# Substitutions in an antibody Fv directed at an anti-sigma factor antagonist

The chosen site on this Actinomycetes anti-sigma factor antagonist posed a problem of mixed chemistry. Its largely helical surface set leucine, valine and isoleucine side chains among arginines and glutamates, so a binder had to cover nonpolar groups while leaving nearby charges either paired or exposed to water. All structures and binding outcomes described here came from computational models of the complex, and none was measured.

Target sequence: MTGDQAPAAEQLLRVESRRAGPAMVVTVAGEVDMFTAPRVEAAVGRALADPAVDVIVVDLTQVEFLDQAGLSALVTAHRAAQRQDEPLRVVVDHNRPVVRPLEITGLERVLALYYDVAEALGEPRGSGG

Starting antibody Fv: VH: QVQLQESGPGLVKPSETLSLTCTVSGFSISDYSWHWVRQAPGKGLEWLGVISLRGRTYYNTPFTSRLTISVDTSKNQFSLKLSSVTAADTAVYYCARIEDMTLDHWGQGTLVTVSS VL: EIVLTQSPDFQSVTPKEKVTITCRASQSVLDGLHWYQQKPDQSPKLLIKHANTLESGIPSRFSGSGSGTDFTLTINSLEAEDAATYYCQQSLSYTSTFGQGTKLEIK

Backbone model:
Amino acid sequence: MTGDQAPAAEQLLRVESRRAGPAMVVTVAGEVDMFTAPRVEAAVGRALADPAVDVIVVDLTQVEFLDQAGLSALVTAHRAAQRQDEPLRVVVDHNRPVVRPLEITGLERVLALYYDVAEALGEPRGSGG
Amino acid sequence: QVQLQESGPGLVKPSETLSLTCTVSGFSISDYSWHWVRQAPGKGLEWLGVISLRGRTYYNTPFTSRLTISVDTSKNQFSLKLSSVTAADTAVYYCARIEDMTLDHWGQGTLVTVSS
Amino acid sequence: EIVLTQSPDFQSVTPKEKVTITCRASQSVLDGLHWYQQKPDQSPKLLIKHANTLESGIPSRFSGSGSGTDFTLTINSLEAEDAATYYCQQSLSYTSTFGQGTKLEIK
């Protein structure tokens, strides 16, 4: 498992975290695969460990590719959040390919999905199922 | 309780189209994604494809040219059509619901025999 | 494609015995492996989800363990009604794949 480094100088994934009041917004851009997924898991893990954070928002709107390892990282993050009663709020652009693995697996039914970050920050799970 | 029930002809001639319907009760079909799985006699389970809650379809690679899955929300049903069948398509066909990466509800299955 | 290989293909068992069935994945599926029971002339029924989580209504004599590539289904005190074929299934490859099945019969 590669840590948070890519083999080349250019990283295939960017993961940024920012506070928005009691929320932590983890923005993911690029490709989430077996080499990069651990960075997403780590960012969510840090947010879960932060006692000042009540809500975690994972923004996937700039994700270009999500393979089975990326899907597994998202599931792992979701389950970790559920264990702390802090539901993971996931932002997607449903017109992008990242939605396909969610639909095939039925995770669209399970995840708290939102269509922009402002919506995820302003309402608890208000966009329906 | 949630129930899924497959229906359709039990005998189909080679080269024709196999057509099955799954009737769902207990849940709105538009709230979930739905799978088709088959099992040839004496063999294991084979995933065929899915229709999502948004109406998108995804098919297992060997079936992409022959398989069509569709939904009729007014009847709370989804359907499978498999064209150009051969004896290799003889199987019990199951419909199933996907939830959190698992197939948690299954129909009873219906045997379809492809024979002259 | 991820291939799931179960062992054994068949086992003749005595009631009250502990029975162990294995499933090996050709590449890591993390905890994305699930177990189903299929009794004769019945559809599959979900037993264990996500490697080790017992589905609601399943007796506690069933348990699952493992992660990555090696998984185990255990029946701690077999009952006659447990005679069935057991399948593992993974859902991380965007297509569900199933193991070939393990048939348990009562001696």
């Amino acid at each position: 498992m590669t840590g948070d480094q890519a083999p080349a100088a250019e990283q295939l994934l960017r993961v940024e975290s920012r506070r928005a009041g009691p929320a932590m917004v983890v923005t993911v851009a690029g490709e989430v695969d077996m080499f990069t997924a651990p960075r997403v898991e780590a960012a969510v893990g840090r947010a879960l460990a932060d006692p000042a954070v009540d809500v975690i928002v994972v923004d996937l709107t700039q994700v270009e590719f999500l393979d089975q390892a990326g899907l597994s990282a998202l599931v792992t993050a979701h389950r970790a959040a559920q264990r702390q009663d802090e539901p993971l709020r996931v932002v997607v652009d449903h017109n992008r390919p990242v939605v396909r693995p969610l639909e095939i697996t039925g995770l669209e039914r399970v995840l708290a999905l939102y269509y922009d970050v402002a919506e995820a920050l302003g309402e608890p799970r208000g966009s329906g199922g | 309780q949630v129930q899924l029930q497959e229906s359709g002809p039990g005998l189909v001639k080679p080269s024709e189209t196999l057509s099955l319907t799954c009737t769902v009760s207990g849940f709105s079909i538009s709230d979930y994604s739905w799978h088709w799985v088959r099992q040839a006699p004496g063999k294991g389970l084979e995933w065929l494809g899915v229709i999502s809650l948004r109406g998108r379809t995804y098919y297992n690679t060997p079936f992409t040219s022959r398989l069509t899955i569709s939904v009729d929300t007014s009847k709370n049903q989804f359907s499978l059509k498999l064209s150009s069948v051969t004896a290799a398509d003889t199987a019990v066909y199951y419909c199933a619901r996907i939830e959190d990466m698992t197939l948690d509800h299954w129909g009873q299955g219906t045997l379809v025999t492809v024979s002259s | 494609e991820i291939v799931l290989t179960q062992s054994p293909d068949f086992q003749s068992v005595t009631p009250k015995e502990k029975v162990t069935i294995t499933c090996r994945a050709s590449q890591s599926v993390l905890d994305g492996l699930h177990w189903y029971q299929q009794k004769p002339d019945q559809s599959p029924k979900l037993l264990i989800k996500h490697a080790n989580t017992l589905e609601s209504g399943i007796p506690s004599r069933f348990s699952g363990s493992g992660s990555g590539t090696d998984f185990t289904l255990t029946i701690n005190s077999l009952e006659a009604e447990d005679a069935a074929t057991y399948y593992c299934q993974q859902s991380l490859s965007y297509t569900s794949t199933f193991g070939q099945g393990t048939k348990l019969e009562i001696k």

Residues were numbered sequentially along each chain, not by an antibody scheme, and binder residues are labelled heavy or light. Each variant was built on, and compared with, the best design up to that point, termed the template.

## 1. Heavy Y58R

The heavy Y58R variant was predicted to engage the target far less strongly than the starting template did. Heavy Tyr58, in CDR-H2, had lain against target Arg100, Glu103 and Ile104 and hydrogen-bonded to Glu103. With arginine, no reliable complex emerged. Losing the ring and placing a positive charge near target Arg100 may both have contributed, and the tyrosine was retained.

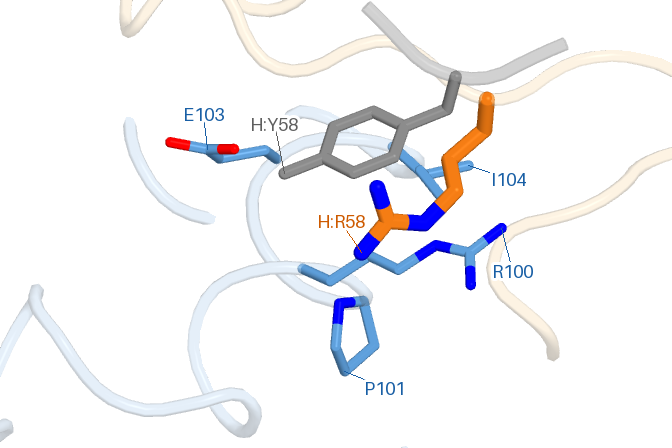
Heavy Y58R laid onto the template's pose, with the old side chain in gray, the new one in orange, and target Arg100, Pro101, Glu103 and Ile104 in blue. Throughout, dashed lines are the polar contacts of just the one model drawn; only those that persist from model to model count as bonds in the text.

## 2. Light Y94G

With light Y94G, the binder was expected to bind more avidly. In CDR-L3, light Tyr94 had hydrogen-bonded to the backbone of target Leu66 and rested against Asp67 and Pro101, whereas glycine only grazed target Arg100 and Ile104. Contacts appeared elsewhere, however: heavy Leu53 met target Arg109, heavy Met101 met target Thr105, and light Gln27 hydrogen-bonded to target Gln68. Removing the bulky ring possibly let both chains settle more favorably. This variant became the template.

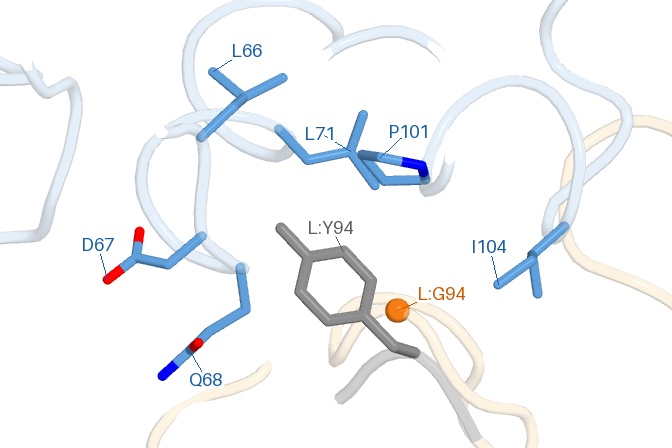
Light Y94G beside target Leu66, Asp67, Gln68, Leu71, Pro101 and Ile104.

## 3. Heavy E99G and light L92N

In terms of modelled binding, heavy E99G with light L92N made the binder far inferior to the template. Heavy Glu99, in CDR-H3, had formed a salt bridge with target Arg109, and light Leu92, in CDR-L3, had covered target Leu71 and Ser72. The variant could not be placed on the target with confidence. Because a charge pair and a nonpolar side chain were removed together, neither substitution could be blamed alone, and both were discarded.

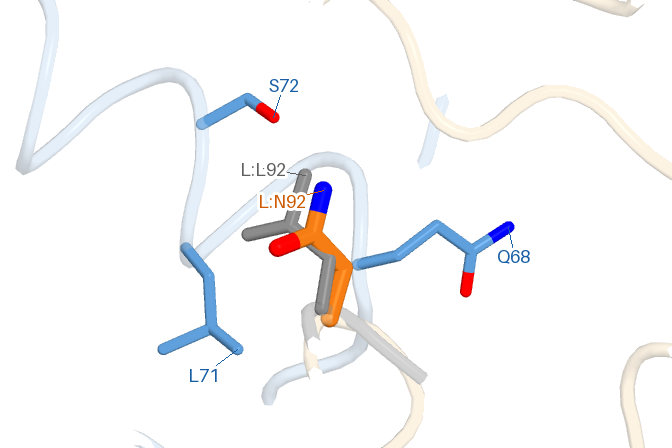
Light L92N with target Gln68, Leu71 and Ser72.

## 4. Heavy R56N and light L30G

The predicted outcome for heavy R56N with light L30G, relative to the template, was a gain. Heavy Arg56, in CDR-H2, had formed a salt bridge with target Glu103 and a hydrogen bond to the backbone of target His94. The shorter, neutral asparagine gave up both but stayed against Glu103 and hydrogen-bonded to it. In CDR-L1, glycine lost most of the contact light Leu30 had made with target Ser72, while light Leu92 exchanged Ser72 for target Gln68. A compact amide therefore seemed an adequate partner for the glutamate, although the credit could not be divided. Both substitutions were carried forward.

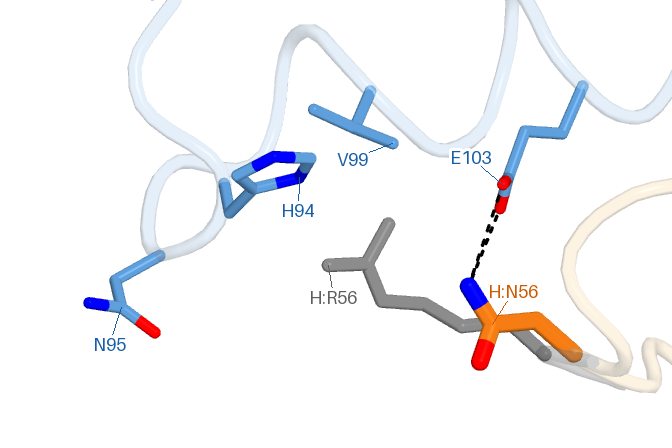
Heavy R56N with target His94, Asn95, Val99 and Glu103.

## 5. Heavy I98T

As modelled, the heavy I98T variant engaged the target far less strongly than the template did. Heavy Ile98, in CDR-H3, had fitted against target Thr105 and Gly106, but threonine reached only Thr105. Heavy Glu99 also lost its packing against target Arg109, though heavy Ser33 gained a hydrogen bond to the backbone of target Glu103. A glycine leaves its backbone open to close packing, and threonine was probably too small and polar to cover it. The template was unchanged.

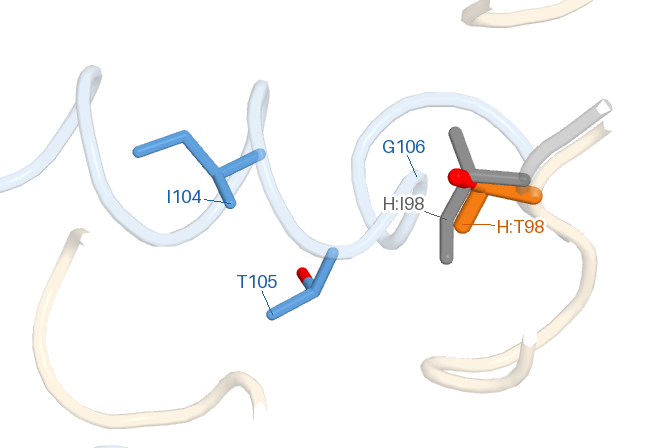
Heavy I98T with target Ile104, Thr105 and Gly106.

## 6. Heavy I98S

With heavy I98S, the binder was expected to bind far less avidly. Serine offered even less hydrocarbon than threonine to the target surface at Thr105 and Gly106, and no dependable binding arrangement was obtained. Together, the two variants suggested that this position needed nonpolar bulk, which a small hydroxyl-bearing side chain could not supply. Heavy Ile98 was kept.

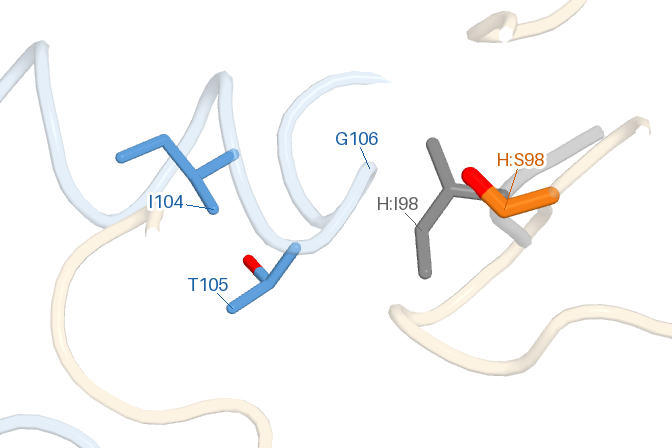
Heavy I98S laid onto the template's pose, with target Ile104, Thr105 and Gly106.

## 7. Heavy Y32D

Heavy Y32D made the binder far inferior to the template in predicted binding. Heavy Tyr32, in CDR-H1, had lain against target Arg109. Aspartate kept that contact and added a salt bridge, and heavy Phe27 also met the arginine. However, heavy Leu53 and Glu99 ceased to pack against it, and light Gln27 lost its hydrogen bond to target Gln68. A further carboxylate presumably offered little to an arginine already paired with heavy Glu99, while disturbing its surroundings. The substitution was rejected.

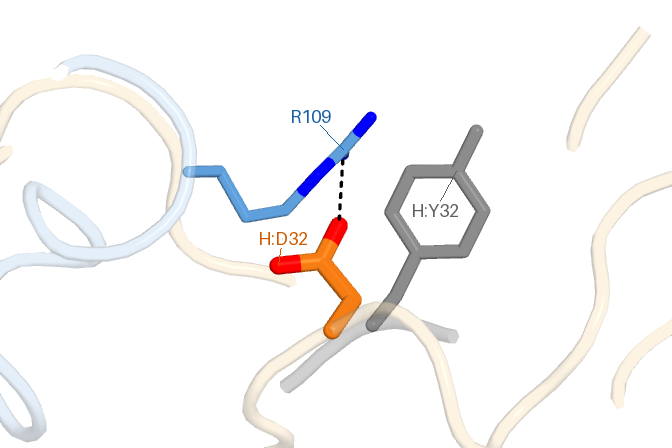
Heavy Y32D with target Arg109.

## 8. Heavy Y32G

The computed binding outcome for heavy Y32G was a loss against the template, though a smaller one than for aspartate. Glycine scarcely reached target Arg109, and a new contact from heavy Phe27 apparently did not replace the tyrosine. Both variants were consistent with a benefit from the aromatic ring, whose flat face suits an arginine side chain, with an extra penalty for the acid. Heavy Tyr32 remained.

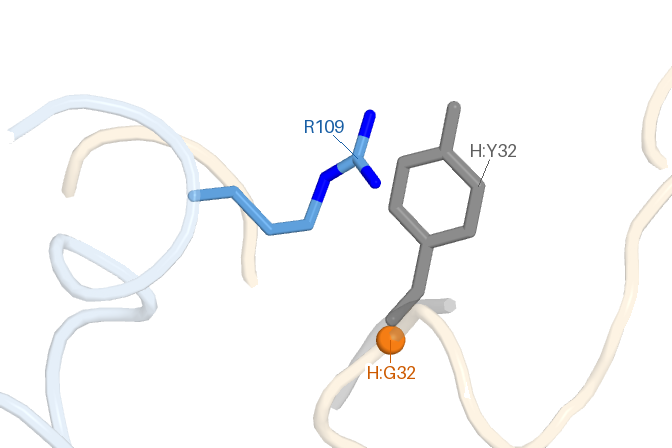
Heavy Y32G with target Arg109.

## 9. Heavy Y58A

The heavy Y58A variant was predicted to engage the target less strongly than the template did. Alanine made only marginal contact with target Arg100 and Ile104 and lost the tyrosine's interactions with Glu103. Heavy Asn56 also released that glutamate, while heavy Ser33, Leu53 and Arg54 gained contacts with it and heavy Leu53 left target Arg109. This rearrangement seemingly fell short of replacing the ring. The loss was milder than with arginine, as expected if positive charge had carried its own cost. The template stood.

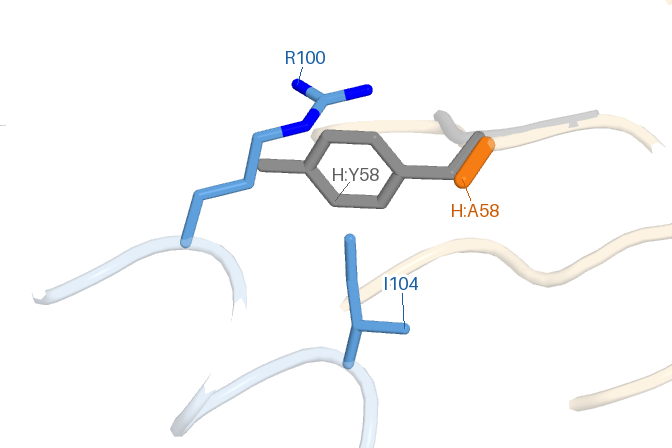
Heavy Y58A, with the old binder laid onto the new pose, near target Arg100 and Ile104.

## 10. Light S96V

With light S96V, the binder was expected to bind more avidly. Light Ser96, in CDR-L3, had made no consistent contact with the target, and valine only brushed target Ile104. A nonpolar neighbor may have suited that isoleucine better than a hydroxyl did, but the contacts alone did not explain the gain. This variant became the template.

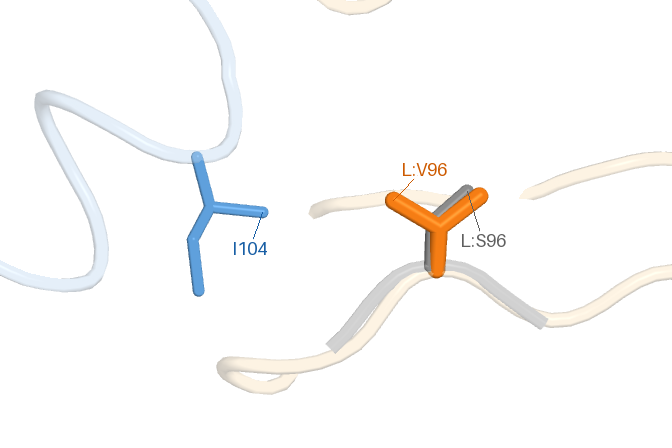
Light S96V with target Ile104.

## 11. Heavy Y58W and light G94A

In modelled binding, heavy Y58W with light G94A left the binder on par with the template. Tryptophan preserved the packing against target Arg100 and Ile104 and the hydrogen bond to Glu103, while exchanging packing against Glu103 for Arg96 and Val99. Light Ala94 kept the glycine's backbone hydrogen bond to target Arg100 and also rested against that residue. Elsewhere, packing was lost between heavy Arg54 and target His94, and between light His50 and target Arg79. Both substitutions may have been tolerated, or their effects may have cancelled. Neither was carried forward.

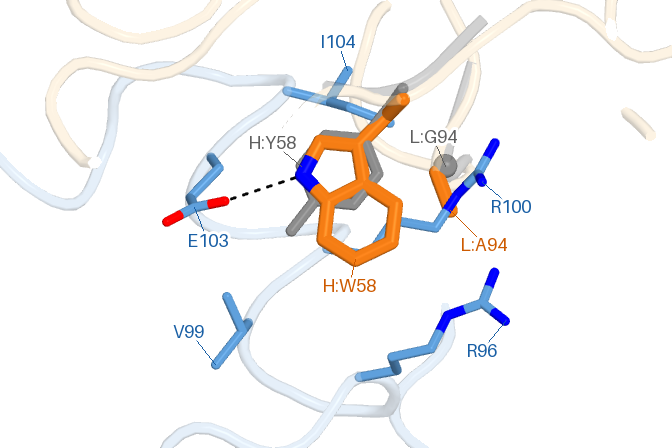
Heavy Y58W and light G94A with target Arg96, Val99, Arg100, Glu103 and Ile104.

## 12. Heavy D100Q

Compared with the template, the predicted outcome for heavy D100Q was a loss. Aspartate and glutamine both lay against target Val110 from this CDR-H3 position, although heavy Arg54 lost its packing against target His94. The contacts offered little explanation. Heavy Asp100 had paired with target Arg79 in the starting design, so its charge may have remained useful even without that salt bridge in the template. The aspartate was retained.

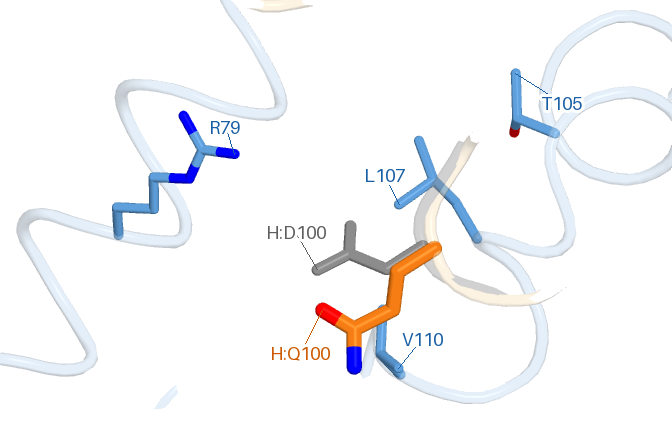
Heavy D100Q with target Arg79, Thr105, Leu107 and Val110.

## 13. Heavy D31F and heavy E99Y

The variant carrying heavy D31F and E99Y was predicted to engage the target far less strongly than the template did. Both original residues had held target Arg109, heavy Asp31 in CDR-H1 through a backbone hydrogen bond and heavy Glu99 through packing and a salt bridge. With both acids replaced by aromatic residues, the model yielded no trustworthy complex. The parallel with variant 3 pointed toward heavy Glu99, although it was never changed alone. The pair was discarded.

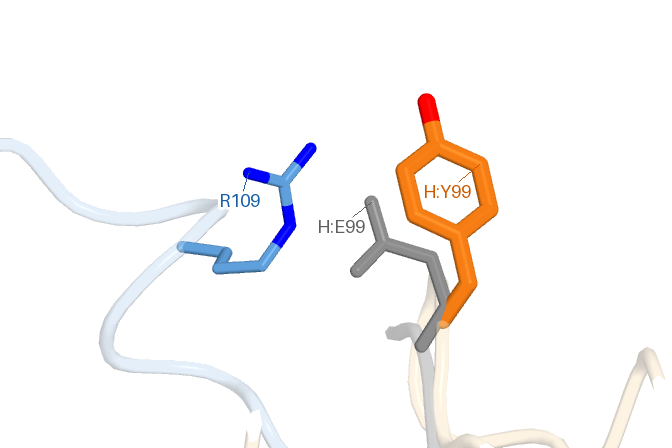
Heavy E99Y laid onto the template's pose, with target Arg109.

## 14. Heavy R54L

With heavy R54L, the binder was expected to bind much as before. Heavy Arg54, in CDR-H2, had hydrogen-bonded to target His94 and Tyr115, whereas leucine only skimmed Glu103 and Tyr115. Those bonds perhaps gave little net benefit, since water can satisfy the same polar groups. The template was kept.

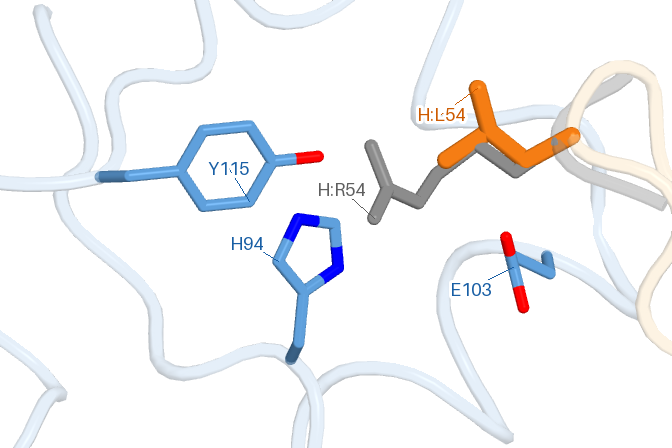
Heavy R54L with target His94, Glu103 and Tyr115.

## The final design and the preferences of the site

The best design was variant 10, which carried heavy R56N with light L30G, Y94G and S96V. Its complex was modelled with confidence, and it was predicted to bind far better than the starting Fv.

Final sequence: VH: QVQLQESGPGLVKPSETLSLTCTVSGFSISDYSWHWVRQAPGKGLEWLGVISLRGNTYYNTPFTSRLTISVDTSKNQFSLKLSSVTAADTAVYYCARIEDMTLDHWGQGTLVTVSS VL: EIVLTQSPDFQSVTPKEKVTITCRASQSVGDGLHWYQQKPDQSPKLLIKHANTLESGIPSRFSGSGSGTDFTLTINSLEAEDAATYYCQQSLSGTVTFGQGTKLEIK

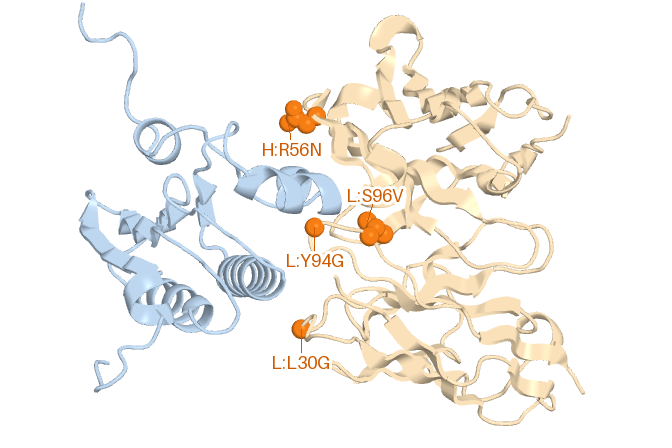
The whole final complex, with the target in pale blue, the binder in pale orange, and side chains that differ from the start as orange spheres.

The predictions favored an interface carried chiefly by the heavy chain, along the target stretch from Arg100 to Val110. They favored nonpolar bulk at heavy Ile98 over target Thr105 and Gly106, accompanied by heavy Met101, which was never varied. At heavy position 58 they favored an aromatic ring able to cover target Arg100 and Ile104 while hydrogen-bonding to Glu103. Target Arg109 appeared best served by the ring of heavy Tyr32 and, less certainly, the carboxylate of heavy Glu99. Aspartate was preferred to glutamine at heavy position 100, whereas heavy position 54 accepted either arginine or leucine.

On the light chain, the predictions favored a small residue at position 94 and valine over serine at position 96. Light Gly30 and heavy Asn56 were supported only as a pair. The models argued against small polar residues at heavy position 98, against removing either heavy-chain ring at positions 32 and 58, and especially against replacing those rings with aspartate and arginine, respectively, even when a new salt bridge resulted.